# A nanobody against a bacterial WYL domain-containing protein

The starting design was a nanobody that lay across a largely helical stretch of its target, a bacterial WYL domain-containing protein. Every structure here was computed, and every gain, loss or neutral effect is an estimate rather than a measurement.

Target: MQRQALPPDFEETRDTTAQDLESVPDINLDAVHMLERCMAEYHIAEVDYAEPDDRPATIRIRPAFIRTSKARNLVAWGFPVGADHWIDLRLDRIRDVRDTGEVFQPRW

Starting nanobody: DVQLVESGGGLVQPGGSLRLSCAASESISSIRYMAWYRQGPGEQRELVAVISLFGTKVYADSVKGRFTISRDNAKNMVYLLMSNLRPEDTAVYYCNRFRRTPWGQGTQVTVSS

Predicted starting complex, target first:
């Protein structure tokens, strides 16, 4: 069994503040709630995500935590299903989140 | 509509503590985000703290480390424990669902030396 290292950029992130939340009014709070549920229950999340050109993508991810990036974006970090590396998803690009109910074992 | 009644305010010296309470008229167990706001004299209302249904907490920088938001879904209560109070914490404090209206009457906190 191997525990996963924190993301390479983790030390450049910080805890989210109230001011950070107020600066991003377009976040879909229903989707964030479902993502938080998946984090708390250790469930794989299915995320509908807007790529930079607004092309839709569906990402299955083992979500870990939400932080504020150096660029002041709220981002969710996790491991995509089938991947061995971290990715971050900007909360303002998440269109929907579904709880798959599939349990994973966190390695962080 | 959920009615929210704030209480627990009062006059306190700097360095003191208060616990604010927010009583909901309906169950809050399905309310995803509850928040405390405050409005000082001549100021705009500002977000102080948010708590999610799963216990995630977010604070304004000005109160982090001194204030603690909590919720008791079984009692339909939201709390704000304020420690090491400062004169700049003087405000009317409001409880609400995050990003929702309307506002209750609030509860006055006055910190004076």
């Amino acid at each position: 069994m191997q525990r996963q290292a924190l993301p390479p950029d983790f030390e450049e992130t910080r805890d989210t503040t109230a001011q950070d939340l107020e600066s991003v009014p377009d976040i879909n709070l229903d989707a964030v709630h479902m993502l938080e549920r998946c984090m708390a229950e250790y469930h794989i999340a299915e995320v509908d995500y807007a790529e930079p050109d607004d092309r839709p993508a569906t990402i299955r991810i083992r979500p870990a935590f939400i932080r504020t990036s150096k660029a002041r974006n709220l981002v969710a970090w996790g491991f995509p299903v089938g991947a061995d590396h971290w990715i971050d998803l900007r909360l303002d690009r998440i269109r929907d989140v579904r709880d798959t109910g599939e349990v994973f074992q966190p390695r962080w | 509509d959920v009615q929210l009644v704030e209480s627990g305010g009062g006059l306190v010296q700097p360095g003191g503590s208060l616990r604010l309470s927010c009583a909901a008229s309906e169950s809050i167990s399905s309310i995803r985000y509850m928040a405390w706001y405050r409005q000082g004299p001549g100021e705009q209302r500002e977000l102080v703290a948010v708590i999610s249904l799963f216990g995630t907490k977010v604070y304004a920088d000005s109160v982090k480390g001194r204030f603690t938001i909590s919720r008791d879904n079984a009692k339909n209560m939201v709390y704000l424990l304020m420690s090491n109070l400062r004169p700049e914490d003087t405000a009317v404090y409001y409880c609400n669902r995050f990003r929702r209206t309307p506002w209750g009457q609030g509860t006055q906190v006055t910190v004076s030396s």

Numbering runs sequentially along each chain, not by an antibody scheme. In CDR1, Arg32 formed a salt bridge with the target's Asp30, while Tyr33 sat against the target's Leu29. CDR2 ran from the target's Thr16 to Ala40, with the binder's Ser52 and Thr56 hydrogen-bonded to the target's Glu36. In CDR3, Phe98 covered the target's Leu21 and Leu29, and Arg99 reached the target's backbone. From the framework, Leu47 touched the target's Ala18 and Glu22, and Lys64 paired with its Asp15.

Each mutant was built on the best design so far, the current lead, and compared with it.

## Phenylalanine in place of Tyr33, tyrosine in place of Phe54

Predicted affinity increased with these mutations, and the mutant became the current lead. In CDR1, Tyr33 had hydrogen-bonded to the target's Glu36 and His33 backbone; phenylalanine gave up those bonds and nestled against Leu29, Val32 and His33, a largely nonpolar patch that may suit a plain ring. In CDR2, Tyr54 kept its predecessor's contacts with the target's His33, Glu36, Arg37 and Ala40, while the binder's Leu53 slipped off His33. Neither mutation could be credited alone.

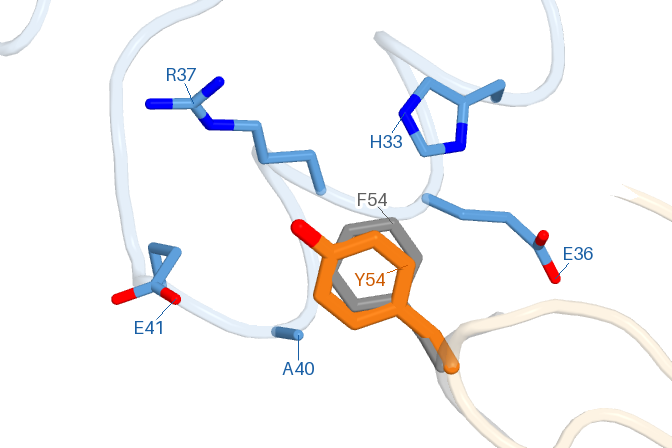
Tyrosine in place of Phe54 beside His33, Glu36, Arg37, Ala40 and Glu41, with the old side chain gray, the new one orange and target residues blue. Here and below, any dashes link polar atoms that lie close in one sampled model; the description keeps to bonds found in a majority of the models.

## Isoleucine in place of Val58

This CDR2 change did not appreciably alter predicted affinity, and the current lead stayed. Valine had touched the target's Thr17, Ala18 and Leu21; isoleucine touched Thr16 and Thr17. The extra carbon apparently just traded one contact for another.

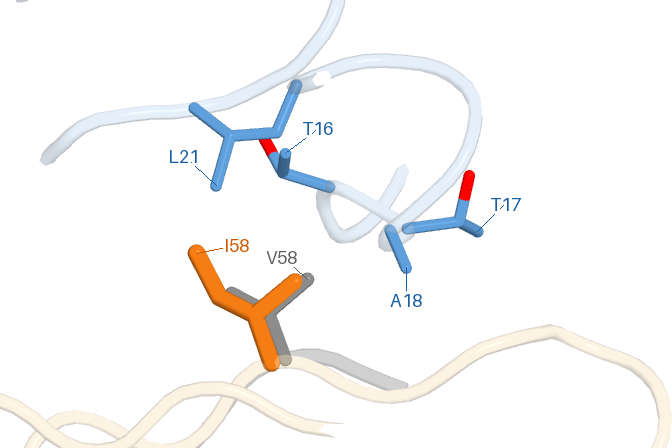
Isoleucine in place of Val58, with the target's Thr16, Thr17, Ala18 and Leu21.

## Glycine in place of Arg32, aspartate in place of Thr56

This mutant's predicted engagement with the target faded sharply, and it could not be placed reliably. Glycine removed the side chain that had paired with the target's Asp30 and leaned on His33. Aspartate put a negative charge where threonine had hydrogen-bonded to the target's acidic Glu36. Either could have been costly.

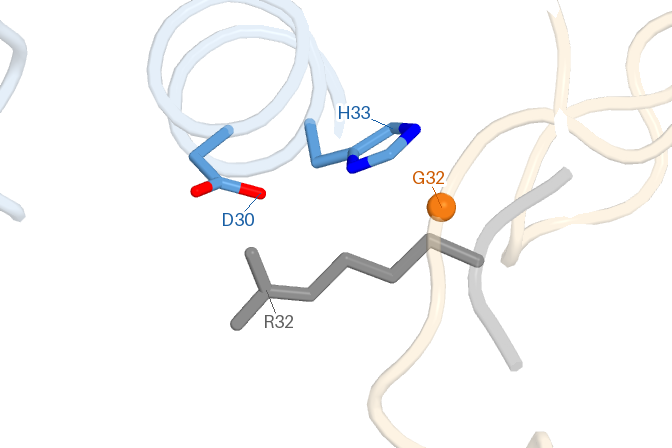
Glycine in place of Arg32, with the target's Asp30 and His33.

## Glycine in place of Tyr59

With this CDR2 mutation, the target was predicted to be held far more weakly, in no dependable orientation. Tyr59 had bonded to the target's Ala18 backbone to backbone, which glycine can also do, so the contacts did not explain the loss. Perhaps the ring steadied the binder itself.

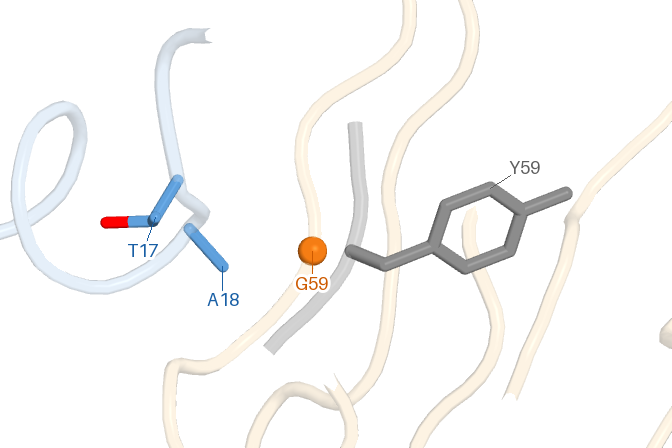
Glycine in place of Tyr59, with the target's Thr17 and Ala18.

## Phenylalanine in place of Arg99

The estimate was that this mutation greatly weakened binding, leaving no trustworthy model of the complex. From CDR3, arginine had hydrogen-bonded to the backbone of the target's Leu21, Val24 and Pro25. Exposed carbonyls welcome hydrogen-bond donors, and a phenyl ring has none, which probably explains the loss.

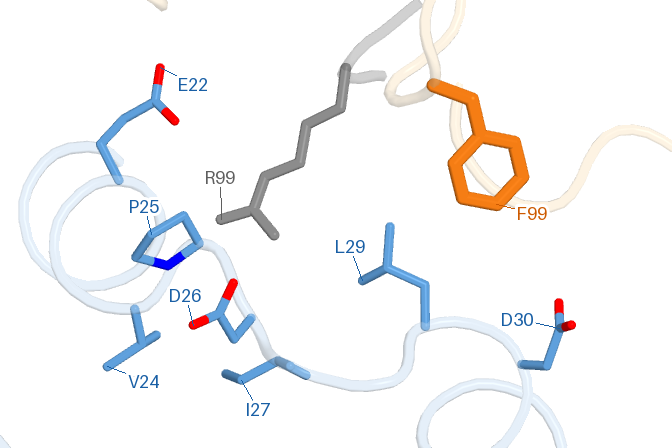
Phenylalanine in place of Arg99, laid onto the earlier pose, with the target's Glu22, Val24, Pro25, Asp26, Ile27, Leu29 and Asp30.

## Glutamate in place of Phe33, phenylalanine in place of Tyr54

Against the current lead, predicted affinity fell steeply, and no convincing arrangement emerged. Phenylalanine at 54 merely restored the starting residue along the target's helix. Suspicion therefore fell on glutamate, which brought a charge to the patch around the target's Leu29 and Val32, though it was not tested alone.

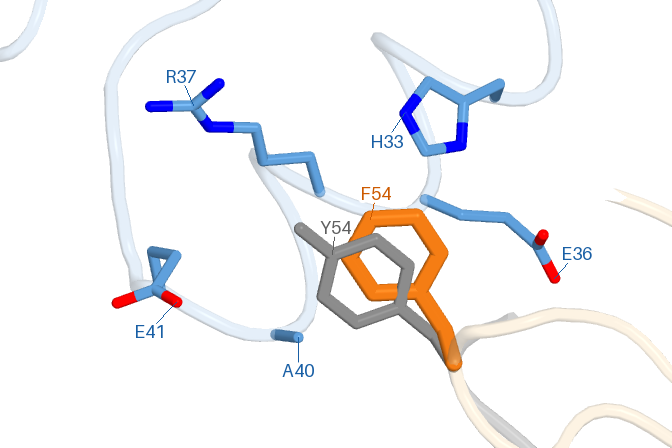
Phenylalanine in place of Tyr54, laid onto the earlier pose, with the target's His33, Glu36, Arg37, Ala40 and Glu41.

## Serine in place of Tyr59

This change greatly decreased computed affinity and left the binder's position uncertain. Serine is less flexible than glycine and could equally offer its backbone to the target's Ala18. That suggested the missing tyrosine side chain mattered, beyond any added floppiness.

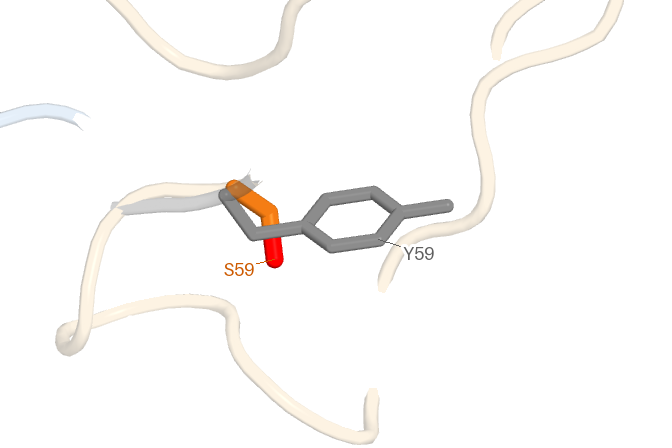
Serine in place of Tyr59, laid onto the earlier pose, with no target residue close enough to be drawn.

## Glutamine in place of Phe33

Modelled engagement dropped drastically, with no reliable fit to the target. Phenylalanine had covered the target's Leu29, Val32 and His33, and a flexible polar amide was presumably a poor substitute. Even without a charge, losing the ring appeared costly.

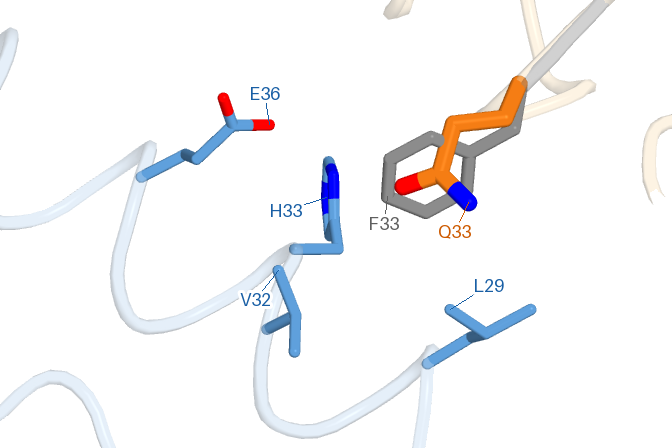
Glutamine in place of Phe33, laid onto the earlier pose, with the target's Leu29, Val32, His33 and Glu36.

## Serine in place of Thr56, glutamine in place of Tyr59

With this pair, the expected hold on the target was much weaker, and the complex remained unresolved. Serine retained a hydroxyl like the one threonine had offered the target's Glu36. Glutamine again removed the ring beside the backbone bond to the target's Ala18, making it the likelier cause, though not a proven one.

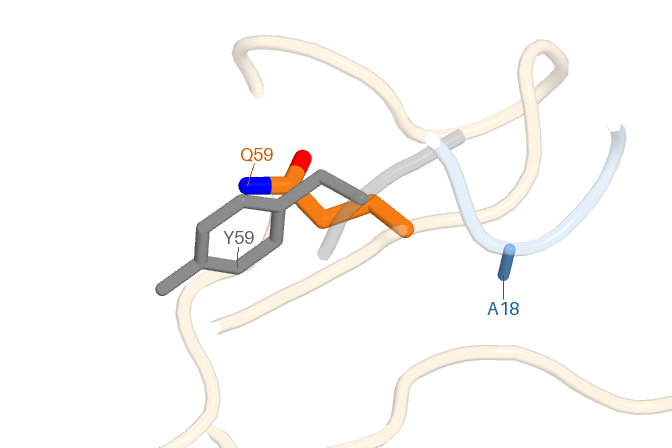
Glutamine in place of Tyr59, with the target's Ala18.

## Aspartate in place of Phe98

Binding was estimated to weaken severely, and no credible placement was found. This CDR3 ring had rested on the target's Leu21 and Leu29. Aspartate would cover those leucines poorly, and its charge might repel the target's nearby Glu22.

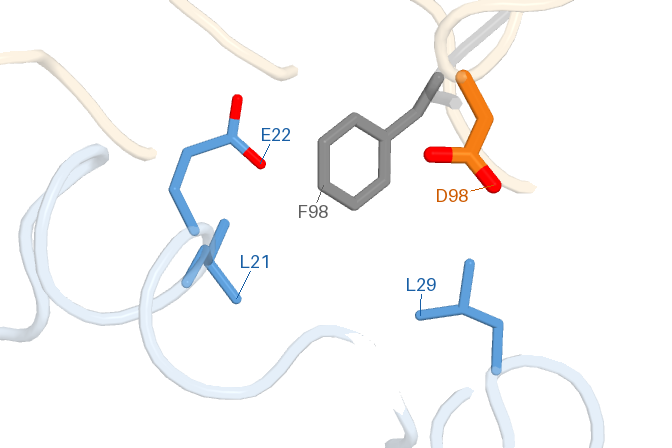
Aspartate in place of Phe98, laid onto the earlier pose, with the target's Leu21, Glu22 and Leu29.

## Asparagine in place of Phe33

Predicted affinity decreased relative to the current lead, and the binder shifted. Asparagine left the ring's patch and hydrogen-bonded to the backbone of the target's Pro25 and Ile27. The binder's Arg32 abandoned the target's Asp30 and His33 for Asn28, its Ser52 lost the target's Glu36, and its Tyr37 gained a bond to the target's Glu22. The new polar contacts apparently did not repay the losses.

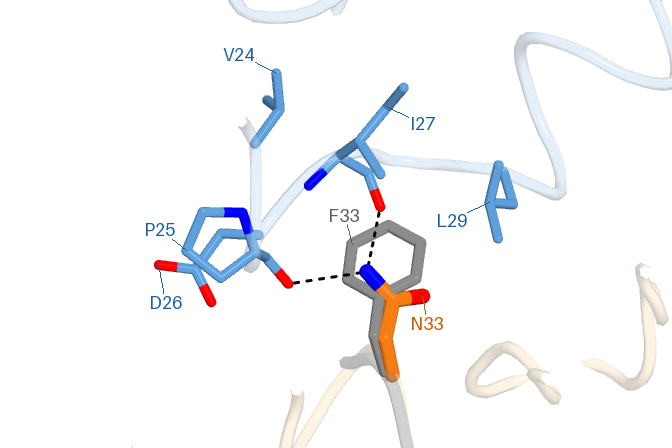
Asparagine in place of Phe33, with the old binder laid onto the new pose beside the target's Val24, Pro25, Asp26, Ile27 and Leu29.

## Isoleucine in place of Phe33, asparagine in place of Ser52

Together, these changes sharply lowered predicted affinity and yielded no dependable structure. Isoleucine is nonpolar, but its branched shape may not cover the target's Leu29, Val32 and His33 as a flat ring did. Asparagine may have disrupted serine's bond to the target's Glu36. Their effects could not be separated.

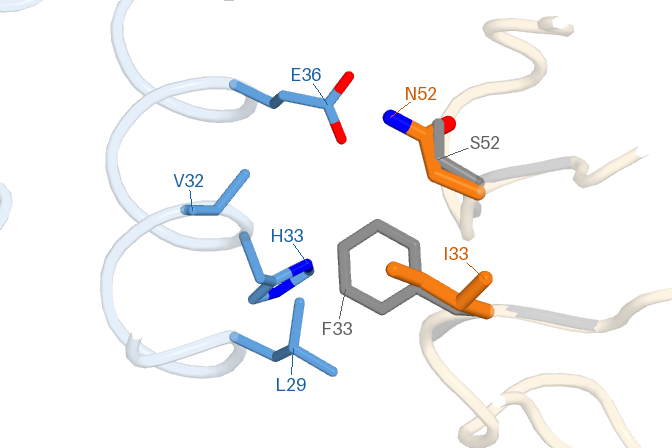
Isoleucine in place of Phe33 and asparagine in place of Ser52, laid onto the earlier pose, with the target's Leu29, Val32, His33 and Glu36.

## Tyrosine in place of Arg32

This mutant's predicted engagement faded. Tyrosine stayed against the target's His33, and both touched and hydrogen-bonded to Glu36, but the salt bridge to Asp30 was gone. On this acidic surface, a neutral hydrogen bond seemed worth less than a charge pair.

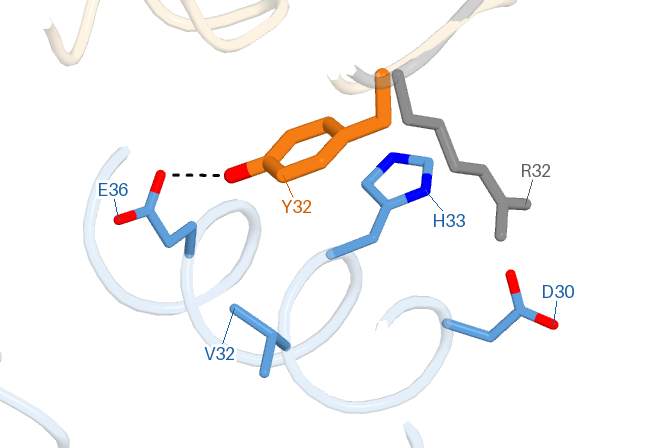
Tyrosine in place of Arg32, with the target's Asp30, Val32, His33 and Glu36.

## Aspartate in place of Tyr54, asparagine in place of Thr56

The target was predicted to be held far more loosely, with no clear binding geometry. Aspartate replaced a ring that had spanned the target's helix from His33 to Ala40, and brought negative charge near Glu36. Asparagine may also have upset threonine's bond to that glutamate, so the cause remained ambiguous.

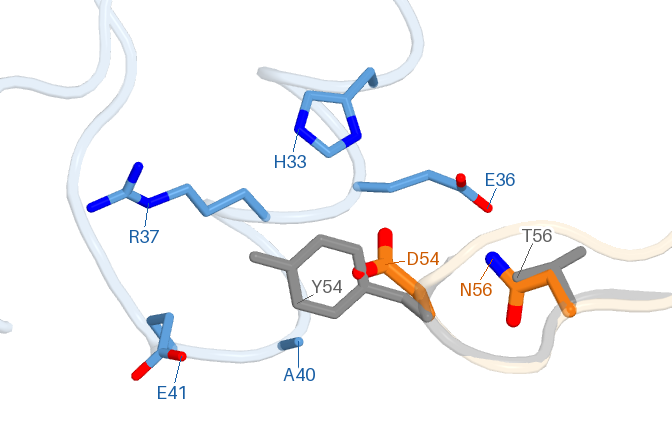
Aspartate in place of Tyr54 and asparagine in place of Thr56, laid onto the earlier pose, with the target's His33, Glu36, Arg37, Ala40 and Glu41.

## Tryptophan in place of Phe33

The estimate here was weaker binding. Tryptophan kept the target's Leu29 and Val32 but exchanged His33 for Glu36, while the binder's Leu53 regained His33. The larger ring was accommodated, yet phenylalanine's size seemed the closer match.

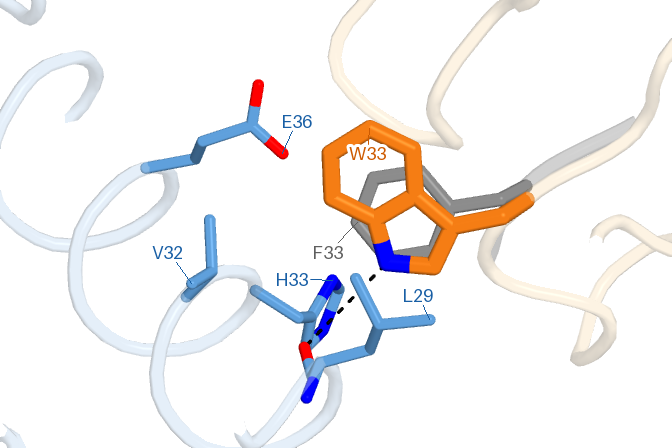
Tryptophan in place of Phe33, with the target's Leu29, Val32, His33 and Glu36.

## Tyrosine in place of Ser52

Predicted affinity increased, and this mutant became the current lead. Serine's hydrogen bond to the target's Glu36 gave way to a ring lying against Val32 and Glu36. The backbone of the binder's Tyr54, Gly55 and Thr56 now bonded to that glutamate, while the binder's Val58 lost the target's Ala18. Tyrosine plausibly filled spare room and let CDR2 cradle the carboxylate.

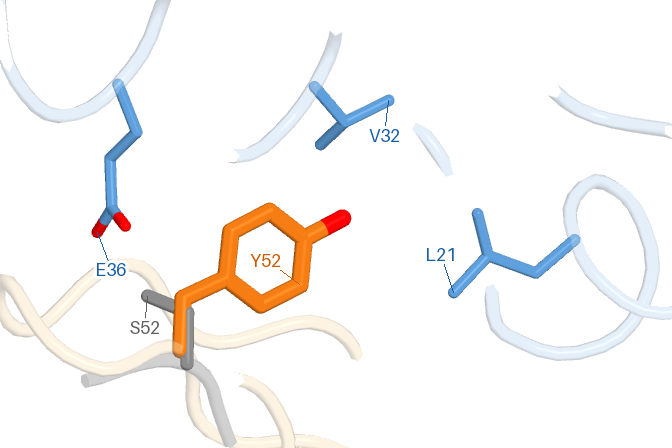
Tyrosine in place of Ser52, with the target's Leu21, Val32 and Glu36.

## Methionine in place of Tyr52, tyrosine in place of Phe98

These changes increased computed affinity, and both passed into the current lead. Methionine kept the contacts with the target's Val32 and Glu36, suggesting that position 52 did not require a ring. Tyr98 still covered the target's Leu21 and Leu29, and now touched and hydrogen-bonded to Glu22. The binder's Val58 exchanged the target's Leu21 for Ala18. The new hydroxyl is an attractive explanation, but neither mutation was isolated.

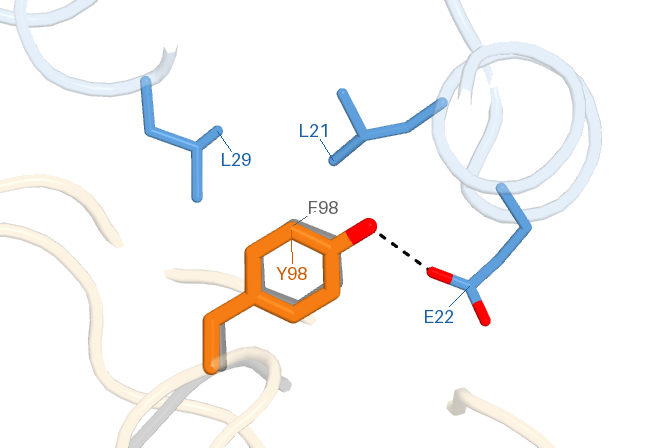
Tyrosine in place of Phe98, with the target's Leu21, Glu22 and Leu29.

## Valine in place of Leu53

Modelled engagement declined with this CDR2 mutation. Leucine had rested against the target's His33, whereas valine only grazed His33 and Glu36. The shorter side chain probably lacked the reach.

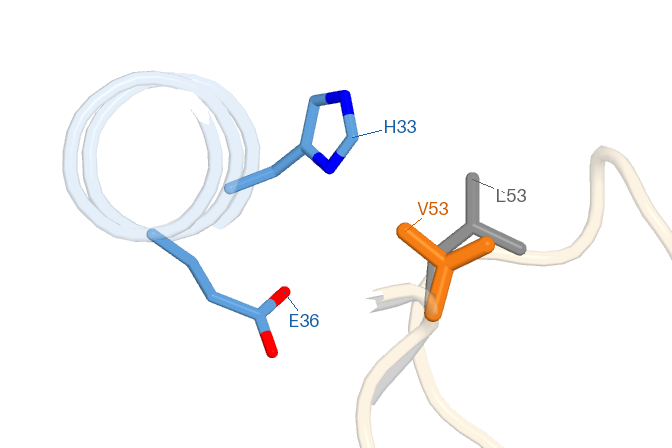
Valine in place of Leu53, with the target's His33 and Glu36.

## Leucine in place of Arg32

The predicted hold on the target weakened. Leucine touched the target's Asp30 and His33 but could form no salt bridge, and the binder's Phe33 lost contact with His33. As with tyrosine, contact without positive charge appeared insufficient.

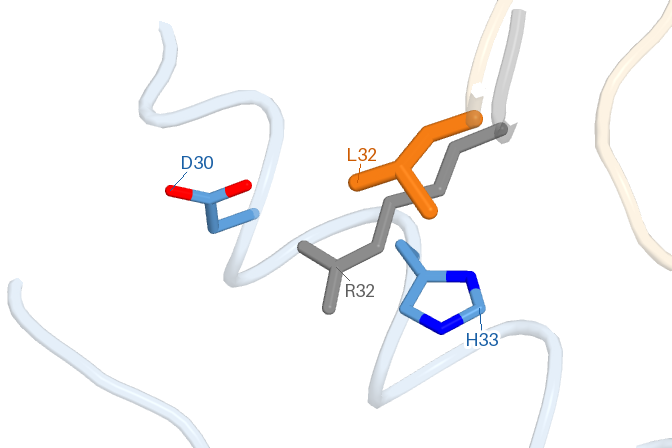
Leucine in place of Arg32, with the target's Asp30 and His33.

## The best design and what the predictions favor

The best design carried phenylalanine in place of Tyr33, methionine in place of Ser52, tyrosine in place of Phe54 and tyrosine in place of Phe98. It was predicted to bind far better than the start, with a confidently modelled interface.

Final nanobody: DVQLVESGGGLVQPGGSLRLSCAASESISSIRFMAWYRQGPGEQRELVAVIMLYGTKVYADSVKGRFTISRDNAKNMVYLLMSNLRPEDTAVYYCNRYRRTPWGQGTQVTVSS

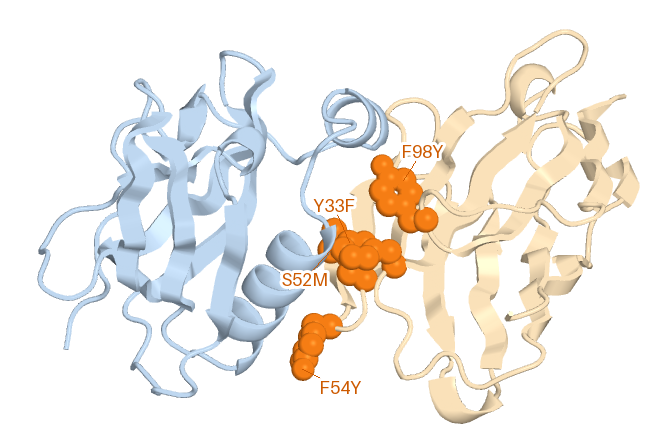
The whole final complex, with the target pale blue, the binder pale orange and the side chains that differ from the start as orange spheres.

The predictions favor a binder that covers this target's nonpolar patches while satisfying the acids around them. For coverage, that means phenylalanine at 33 over the target's Leu29, Val32 and His33, a bulky side chain such as methionine or tyrosine at 52 beside Val32, and leucine at 53 against His33. It also means rings, here tyrosines, at 54 along the helix and at 98 over Leu21 and Leu29, where a hydroxyl can reach Glu22.

On the polar side, they favor arginine at 32 for the target's Asp30, and arginine at 99 for its exposed backbone and, in the final model, a salt bridge with Glu22. Thr56 and the CDR2 backbone serve the target's Glu36. The binder's Tyr59 is best kept, although its visible bond uses only backbone, while position 58 accepts valine or isoleucine.

They argue against removing either arginine, shortening Leu53, putting polar or oversized side chains at 33, and adding acidic residues opposite this already acidic surface.